Mutating a nanobody against a DUF6915 domain-containing protein

The starting design is a nanobody, a single antibody domain, that rests all three of its binding loops (CDR1, CDR2 and CDR3) against a bacterial DUF6915 domain-containing protein. Every structure and binding outcome described here is a computer prediction, not a measurement.

Target sequence: MAHPYHHAVSSARTFGGQPEEYLPIHNWFDQTKAHLPDVRHRALLHSSFGIFLCEQVFGATLTLATGRQVPVRLIGEQHVREDMGGEIPTVQDWLGDLPLRPWMTRGAARLSEEGT

Starting nanobody: QVQLQESGGGLVQAGGSLRLSCAASGSSSTPYAMGWYRQAPGKEREFVAGINYGGNTNYADSVKGRFTISRDNAKNTVYLQMNSLKPEDTAVYYCAVSTYPIFISLIELSELYNYWGQGTQVTVSS

Predicted structure:
Amino acid sequence: MAHPYHHAVSSARTFGGQPEEYLPIHNWFDQTKAHLPDVRHRALLHSSFGIFLCEQVFGATLTLATGRQVPVRLIGEQHVREDMGGEIPTVQDWLGDLPLRPWMTRGAARLSEEGT
Amino acid sequence: QVQLQESGGGLVQAGGSLRLSCAASGSSSTPYAMGWYRQAPGKEREFVAGINYGGNTNYADSVKGRFTISRDNAKNTVYLQMNSLKPEDTAVYYCAVSTYPIFISLIELSELYNYWGQGTQVTVSS
């Protein structure tokens, strides 16, 4: 199983600094491996919304030991693209074909009635 | 299993300065957020300042412009530079760390910090 260190190396190569400075951000994206043992764990954070959440946790920028500031959004985009074949899926991309279940569609069933 | 060691407290005259340090050791867990709290005798513990892994900071209104929080991610150490000290700043100052990711907007919530130091006394004489 690939460790997020390879993402940290990519970030250091692209944005400067050392891989260790980036590792907590990349570990954060992959934390969901503990909850699902296959690539579907990525549905939770490997998306444009996951990148938004990354910024909420780490802030807008990462300040390297050199003082250089790197946008956290770019680090997150790099992680997701590296794992998703160059793409950044949306929530719709991940969930758009998810079958509706009774517990999800209770309100939708009411909306599908004629004259509602 | 994170151990926190504060240092830098002491007695100082009003208007003076102190620099507190707190090193986190003993675990491979990332200190996603680090902060300082204080407790004066007979009062509730209150937030002073917090900093996330990215270096983004938040301060209590009572210390803005006088105190500066910073961190050294390589050393897992957080600092509090306290300038223009007032007798009202007299308290035991506690270092706190969260090893869980927390939103930056919640960095002042003490419930989200899972490791705490023993505290260091700061006394500001008038």

Residues are numbered sequentially along each chain, not by an antibody scheme. In CDR1, Thr30 lies against the target's Pro24, and Tyr32 against its Phe58. In CDR2, Asn52, Tyr53, Gly54 and Asn56 all hydrogen-bond to the target's backbone. In CDR3, Pro101 and Phe103 cover a mostly nonpolar helical surface, while the backbone of Ile104 bonds to that of the target's Gln56. Each variant is made from, and compared with, the best design so far, called the parent sequence. Mutated residues always belong to the nanobody.

1. Phe103 in CDR3 packs against the target's Leu53, Gln56 and Val57. What does mutating Phe103 to Tyr do? Result: Predicted binding is much weaker, and the parent sequence stays. The variant has no reliable pose from which to read contacts. Tyrosine adds only a hydroxyl, so a likely explanation is that this group is crowded, or lacks a polar partner, beside the leucine and valine.

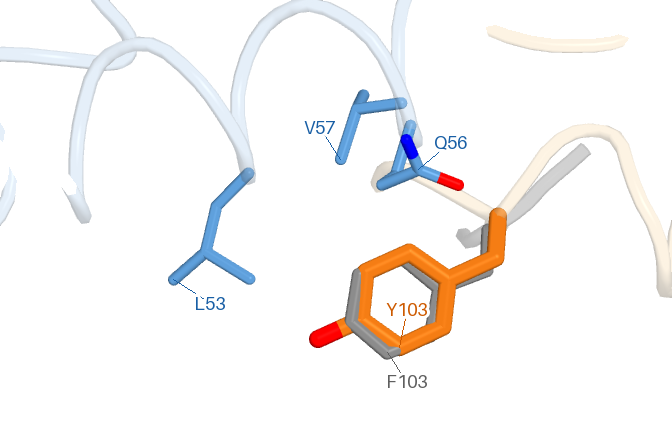
Phe103 to Tyr beside the target's Leu53, Gln56 and Val57, with the old side chain gray, the new one orange and target residues blue. These views use one predicted model apiece and draw its polar contacts as dashes; the discussion ignores those that don't recur across predictions.

2. Thr30 touches the target's Pro24, and Gly54 makes a backbone-to-backbone hydrogen bond with the target's Thr63. How does Thr30 to Met with Gly54 to Trp fare? Result: The calculation strongly disfavors the pair and cannot place the nanobody with confidence. Glycine lets two backbones approach closely, so a bulky tryptophan could block that bond, although methionine may share the blame.

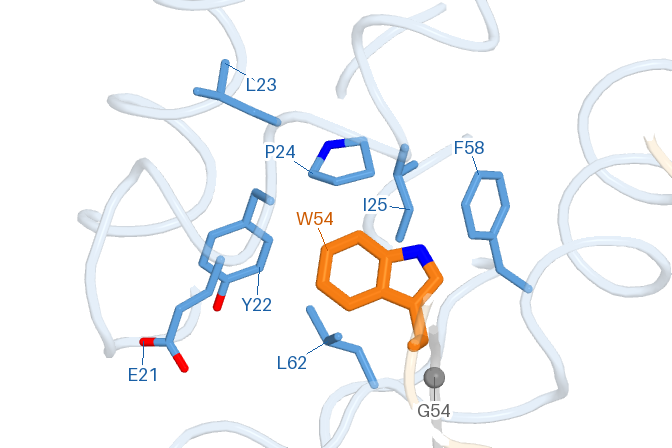
Gly54 to Trp near target residues including Pro24, Ile25, Phe58 and Leu62.

3. In CDR3, Pro101 rests on the target's Trp28, while Glu111 has no steady contact. What follows from Pro101 to Phe plus Glu111 to Ser? Result: This variant is expected to hurt binding badly, and its pose is uncertain. Either mutation might alter the shape of the loop, but the contacts do not reveal which is responsible.

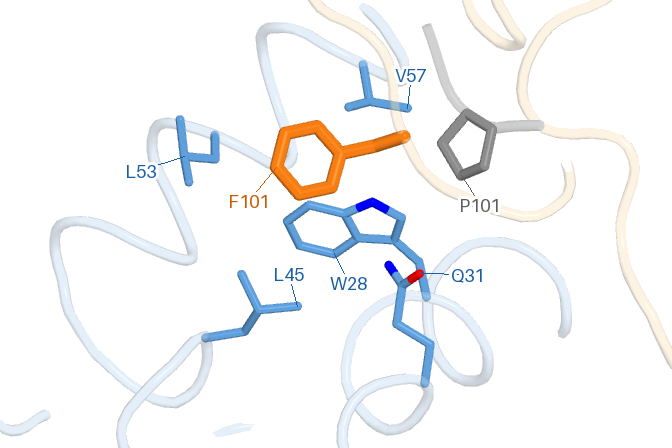
Pro101 to Phe near the target's Trp28, Gln31, Leu53 and Val57.

4. Tyr53 bonds to the backbone of the target's Glu21 and lies against its Pro24, Phe58 and Leu62; Phe103 covers the target's Leu53, Gln56 and Val57. What is the effect of Tyr53 to Arg with Phe103 to Gly? Result: Predicted binding is far weaker, with no dependable pose. Both aromatic rings are removed at once, which probably costs much of the nonpolar packing.

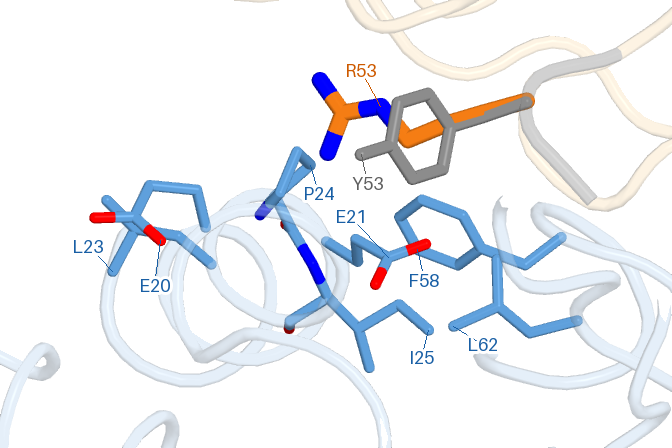
Tyr53 to Arg, overlaid on the parent's pose, near the target's Glu21, Pro24, Phe58 and Leu62.

5. Thr30 sits on the target's Pro24, whereas Tyr100 in CDR3 makes no lasting contact. How do Thr30 to Ile and Tyr100 to Leu compare with the parent sequence? Result: Predicted binding is about the same, and neither mutation is kept. Ile30 still touches Pro24, Leu100 has no steady partner, and Phe103 loses touch with the target's Leu53. Isoleucine branches like threonine, which suggests that the hydroxyl is not needed for this contact.

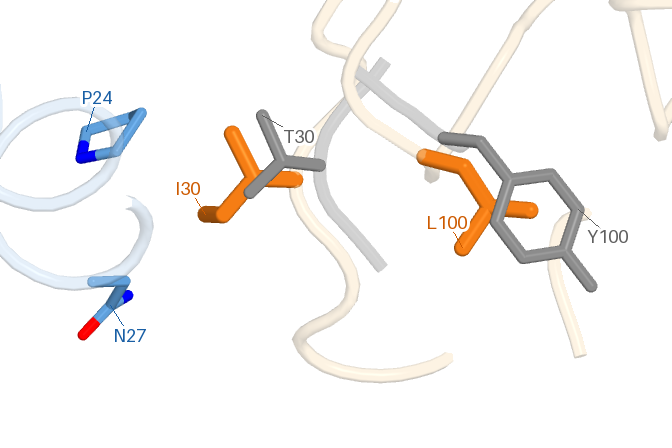
Thr30 to Ile and Tyr100 to Leu, with the target's Pro24 and Asn27.

6. Pro101 contacts the target's Trp28. What happens with Pro101 to Tyr alone? Result: The calculation is essentially indifferent, so the parent sequence remains. Tyr101 keeps Trp28 and also reaches the target's Gln31, Val57 and Phe58, but the broader contact brings no predicted gain. Since an aromatic ring fits here, bulk alone is unlikely to explain variant 3.

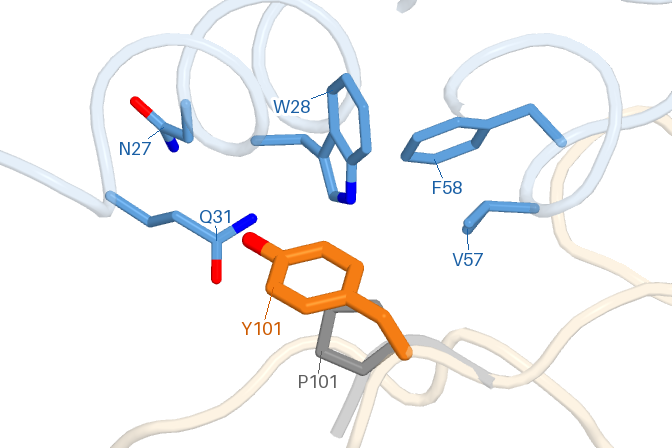
Pro101 to Tyr among the target's Asn27, Trp28, Gln31, Val57 and Phe58.

7. Gly54 pairs with the backbone of the target's Thr63, and Ile102 in CDR3 only grazes the target's Gln56 and Val57. What comes of Gly54 to Val with Ile102 to Tyr? Result: The pair is heavily disfavored by the calculation, and no trustworthy complex emerges. A branched valine may obstruct the backbone pairing, but its effect cannot be separated from that of the tyrosine.

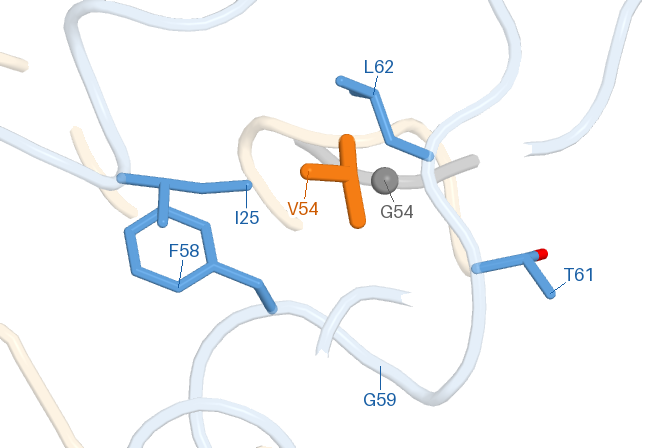
Gly54 to Val near the target's Ile25, Phe58, Gly59, Thr61 and Leu62.

8. Asn52 bonds to the backbone of the target's Val57 and Phe58 and packs against the latter, while Gly54 bonds to the target's Thr63. How does Asn52 to Thr with Gly54 to Arg turn out? Result: Predicted binding drops sharply, and the nanobody's position is unresolved. The shorter threonine may miss the bonds made by the asparagine amide, and arginine may crowd the place where glycine sits.

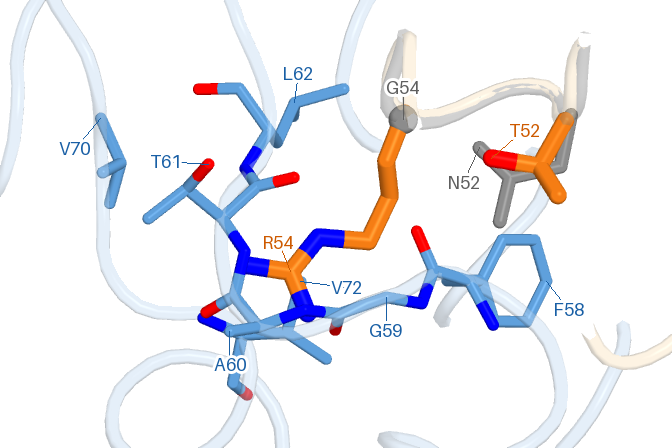
Asn52 to Thr and Gly54 to Arg, overlaid on the parent's pose, near the target's Phe58, Gly59, Thr61 and Leu62.

9. Pro31 in CDR1 has no steady contact with the target. What does Pro31 to Leu do? Result: It is expected to help, and the variant becomes the parent sequence. Leu31 also has no stable partner, and Phe103 loses its contact with the target's Leu53, so the contacts do not explain the gain. Removing proline's backbone constraint may let neighboring Thr30 and Tyr32 settle more comfortably.

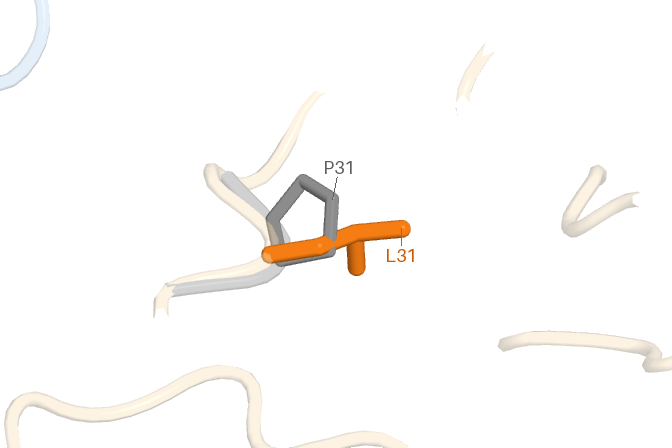
Pro31 to Leu, with no target residue close enough to be drawn.

10. Tyr53 now packs against the target's Glu21 as well as bonding to its backbone, and still touches Pro24, Phe58 and Leu62; Phe103 touches the target's Gln56 and Val57. What about Tyr53 to His with Phe103 to Tyr? Result: Predicted binding is much weaker, and the pose is unreliable. Histidine is shorter and more polar than tyrosine, but Tyr103 was damaging by itself in variant 1 and could account for the loss.

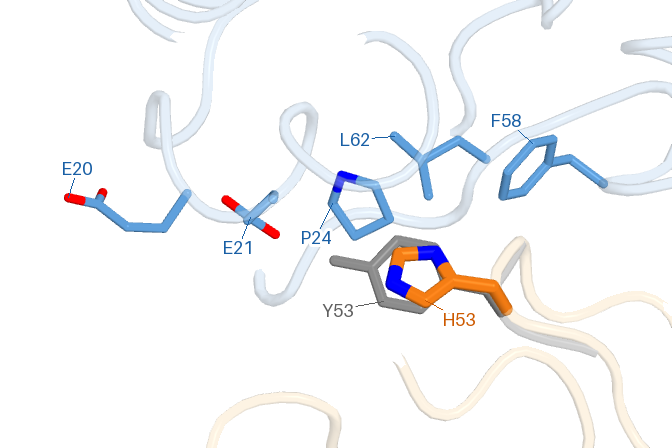
Tyr53 to His, overlaid on the parent's pose, near the target's Glu20, Glu21, Pro24, Phe58 and Leu62.

11. Glu108 in CDR3 does not consistently touch the target. How does Glu108 to Gly fare? Result: The prediction hardly moves, and the mutation is not carried forward. Gly108 makes no steady contact either, suggesting that this side chain and its charge matter little to the interface.

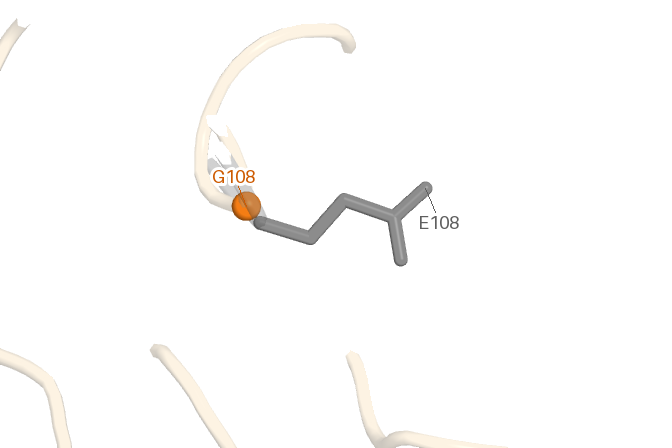
Glu108 to Gly, with no target residue within drawing range.

12. Neither Ser29 in CDR1 nor Ser98 in CDR3 has a regular partner on the target. What is the effect of Ser29 to Gly with Ser98 to Ala? Result: The calculation favors the pair, and both join Leu31 in the parent sequence. Neither new residue makes steady contact, but Phe103 regains the target's Leu53. A subtle shift in the loops is plausible, though neither mutation can be credited alone.

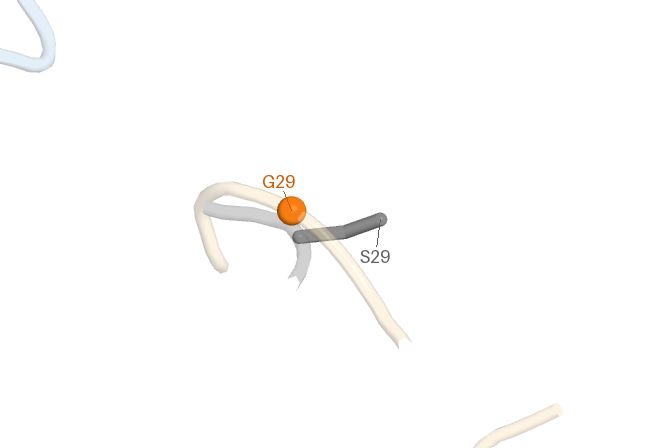
Ser29 to Gly, with no target residue near enough to show.

13. Tyr53 bonds to the target's Glu21 backbone and covers its Pro24, Phe58 and Leu62, while Ile102 brushes its Gln56 and Val57. What follows from Tyr53 to Lys and Ile102 to Arg? Result: Together they are expected to hurt severely, and no credible pose is found. Although the target has glutamates near position 53, the surface that the ring covers is largely nonpolar and probably suits lysine poorly. Arg102 could also contribute.

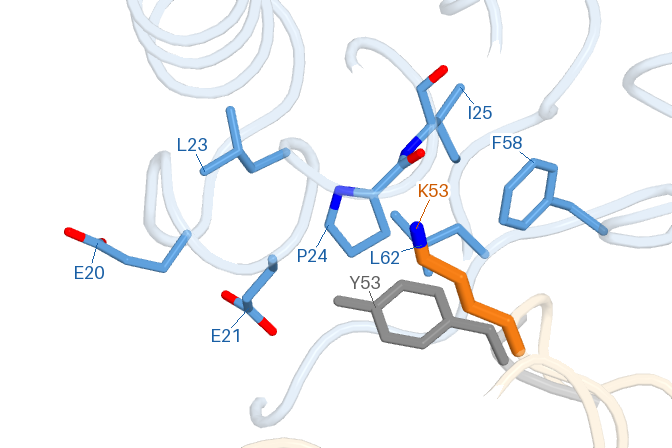
Tyr53 to Lys, overlaid on the parent's pose, near the target's Glu20, Glu21, Pro24, Phe58 and Leu62.

14. Tyr53 keeps those same contacts, and Phe103 lies on the target's Leu53, Gln56 and Val57. How does Tyr53 to Arg perform with Phe103 to Tyr? Result: Predicted binding is far weaker, and the complex cannot be modelled reliably. Tyr103 again offers a sufficient explanation, so the cost of arginine itself remains unknown.

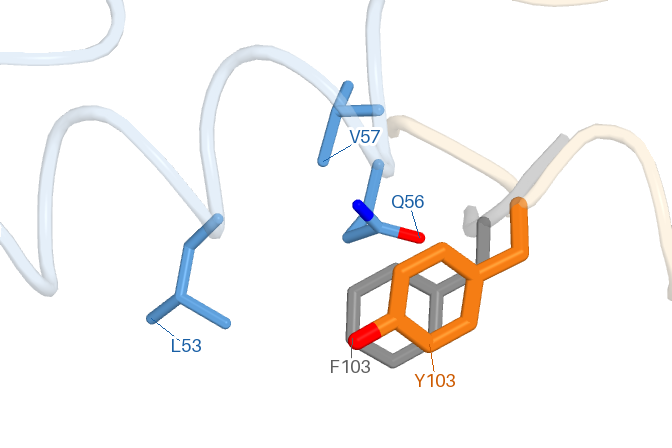
Phe103 to Tyr, overlaid on the parent's pose, beside the target's Leu53, Gln56 and Val57.

15. The nanobody's Asn56 now bonds to the backbone of the target's Phe58 and Thr61 and touches its Gly59; Leu106 in CDR3 has no steady contact. What do Asn56 to Tyr and Leu106 to Arg do? Result: Predicted binding is stronger, and both mutations enter the parent sequence. Neither new side chain holds a steady contact, but Ile104 now packs against the target's Gln56 and Gly59. Closer CDR3 packing may outweigh the lost hydrogen bonds, though it is unclear which mutation brings it about.

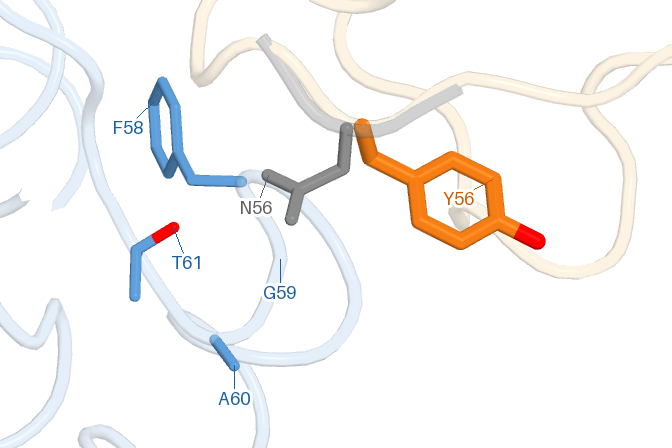
Asn56 to Tyr near the target's Phe58, Gly59, Ala60 and Thr61.

16. Phe103 covers the target's Leu53, Gln56 and Val57, while Ile104 bonds to the Gln56 backbone and packs on Gln56 and Gly59. What happens with Phe103 to Leu and Ile104 to Phe? Result: The calculation strongly disfavors this variant. Leu103 touches only Gln56, and Phe104 retains the backbone bond but loses the packing. The nanobody's Tyr56 gains contact with the target's Gly59 and Ala60, including a bond to the Ala60 backbone, without making up the difference. Both replacements are hydrophobic, so shape seems to matter in this stretch.

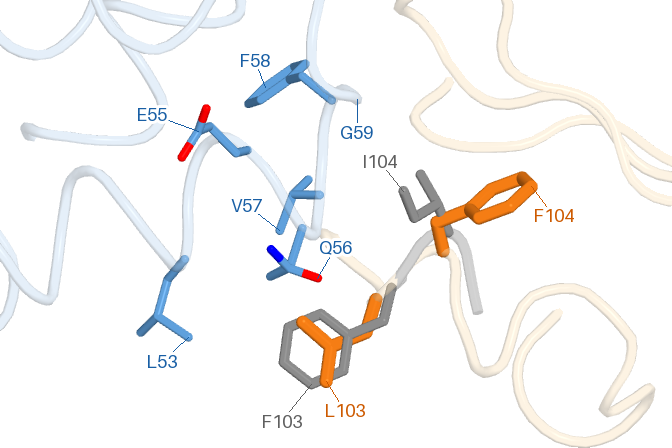
Phe103 to Leu and Ile104 to Phe beside target residues including Leu53, Gln56, Val57 and Gly59.

17. Thr30 still rests against the target's Pro24. What does Thr30 to Gly do? Result: It is expected to hurt considerably, and the parent sequence is retained. Gly30 has no steady contact with the target. Given that isoleucine was tolerated in variant 5, the position probably needs a side chain to cover Pro24; a glycine next to Gly29 may also loosen the loop too much.

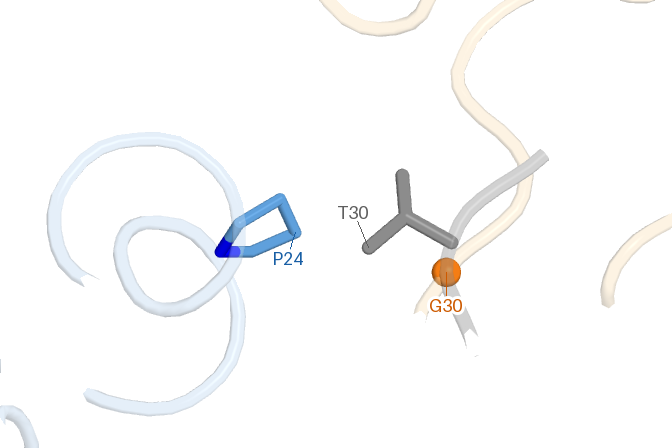
Thr30 to Gly beside the target's Pro24.

18. Ile102 makes only glancing contact with the target's Gln56 and Val57. How does Ile102 to Asn fare? Result: Predicted binding is much weaker, with no convincing pose, and the mutation is dropped. Such light contact does not explain so large a loss. Isoleucine may support the shape of CDR3 in a way that asparagine cannot, which would also fit the poor outcomes of variants carrying tyrosine or arginine here.

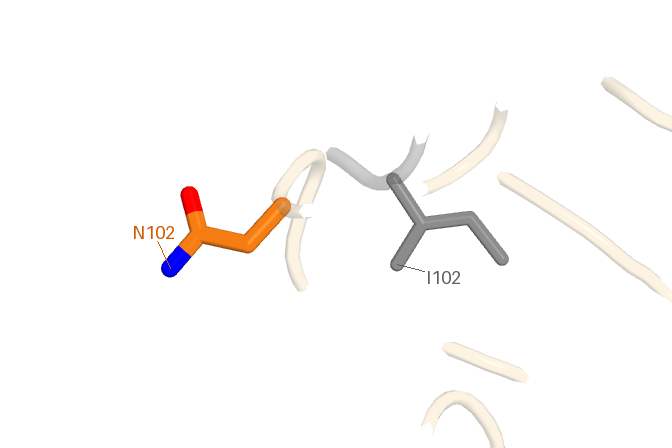
Ile102 to Asn, overlaid on the parent's pose, with no target residue close enough to appear.

The best design overall is variant 15, which carries Ser29 to Gly, Pro31 to Leu, Asn56 to Tyr, Ser98 to Ala and Leu106 to Arg. Its interface is modelled with confidence, and its predicted binding is far stronger than that of the starting design.

Final nanobody: QVQLQESGGGLVQAGGSLRLSCAASGSSGTLYAMGWYRQAPGKEREFVAGINYGGYTNYADSVKGRFTISRDNAKNTVYLQMNSLKPEDTAVYYCAVATYPIFISRIELSELYNYWGQGTQVTVSS

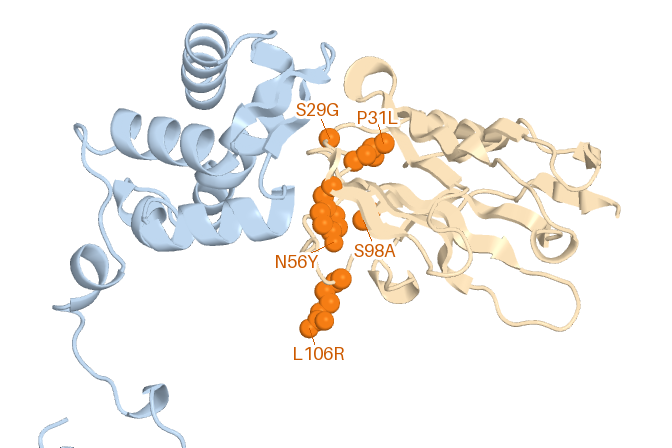
The final complex, with the target pale blue, the nanobody pale orange and side chains that differ from the start as orange spheres.

For this target, the predictions favor a binder that covers a largely nonpolar helical patch and hydrogen-bonds to the backbone around it. In CDR3, they favor phenylalanine at 103 over the target's Leu53, Gln56 and Val57, and isoleucine at 102 despite its slight contact. Ile104 supplies a backbone bond and packs on the target's Gln56 and Gly59, while position 101 accepts proline or tyrosine against the target's Trp28. In CDR1, a compact branched residue at 30 covers the target's Pro24, and Tyr32, never varied, meets its Phe58. In CDR2, the favored arrangement keeps the amide of Asn52, the ring of Tyr53 and the small Gly54, although these were only ever mutated in pairs with other changes.

The clearest things to avoid are tyrosine at 103, glycine at 30 and asparagine at 102, each strongly disfavored on its own. Positive charge at 53 and added bulk at 54 also look risky. The predicted gains all come from variants whose new side chains make no steady contact with the target, so the calculation favors keeping the central contacts and adjusting the loop residues around them.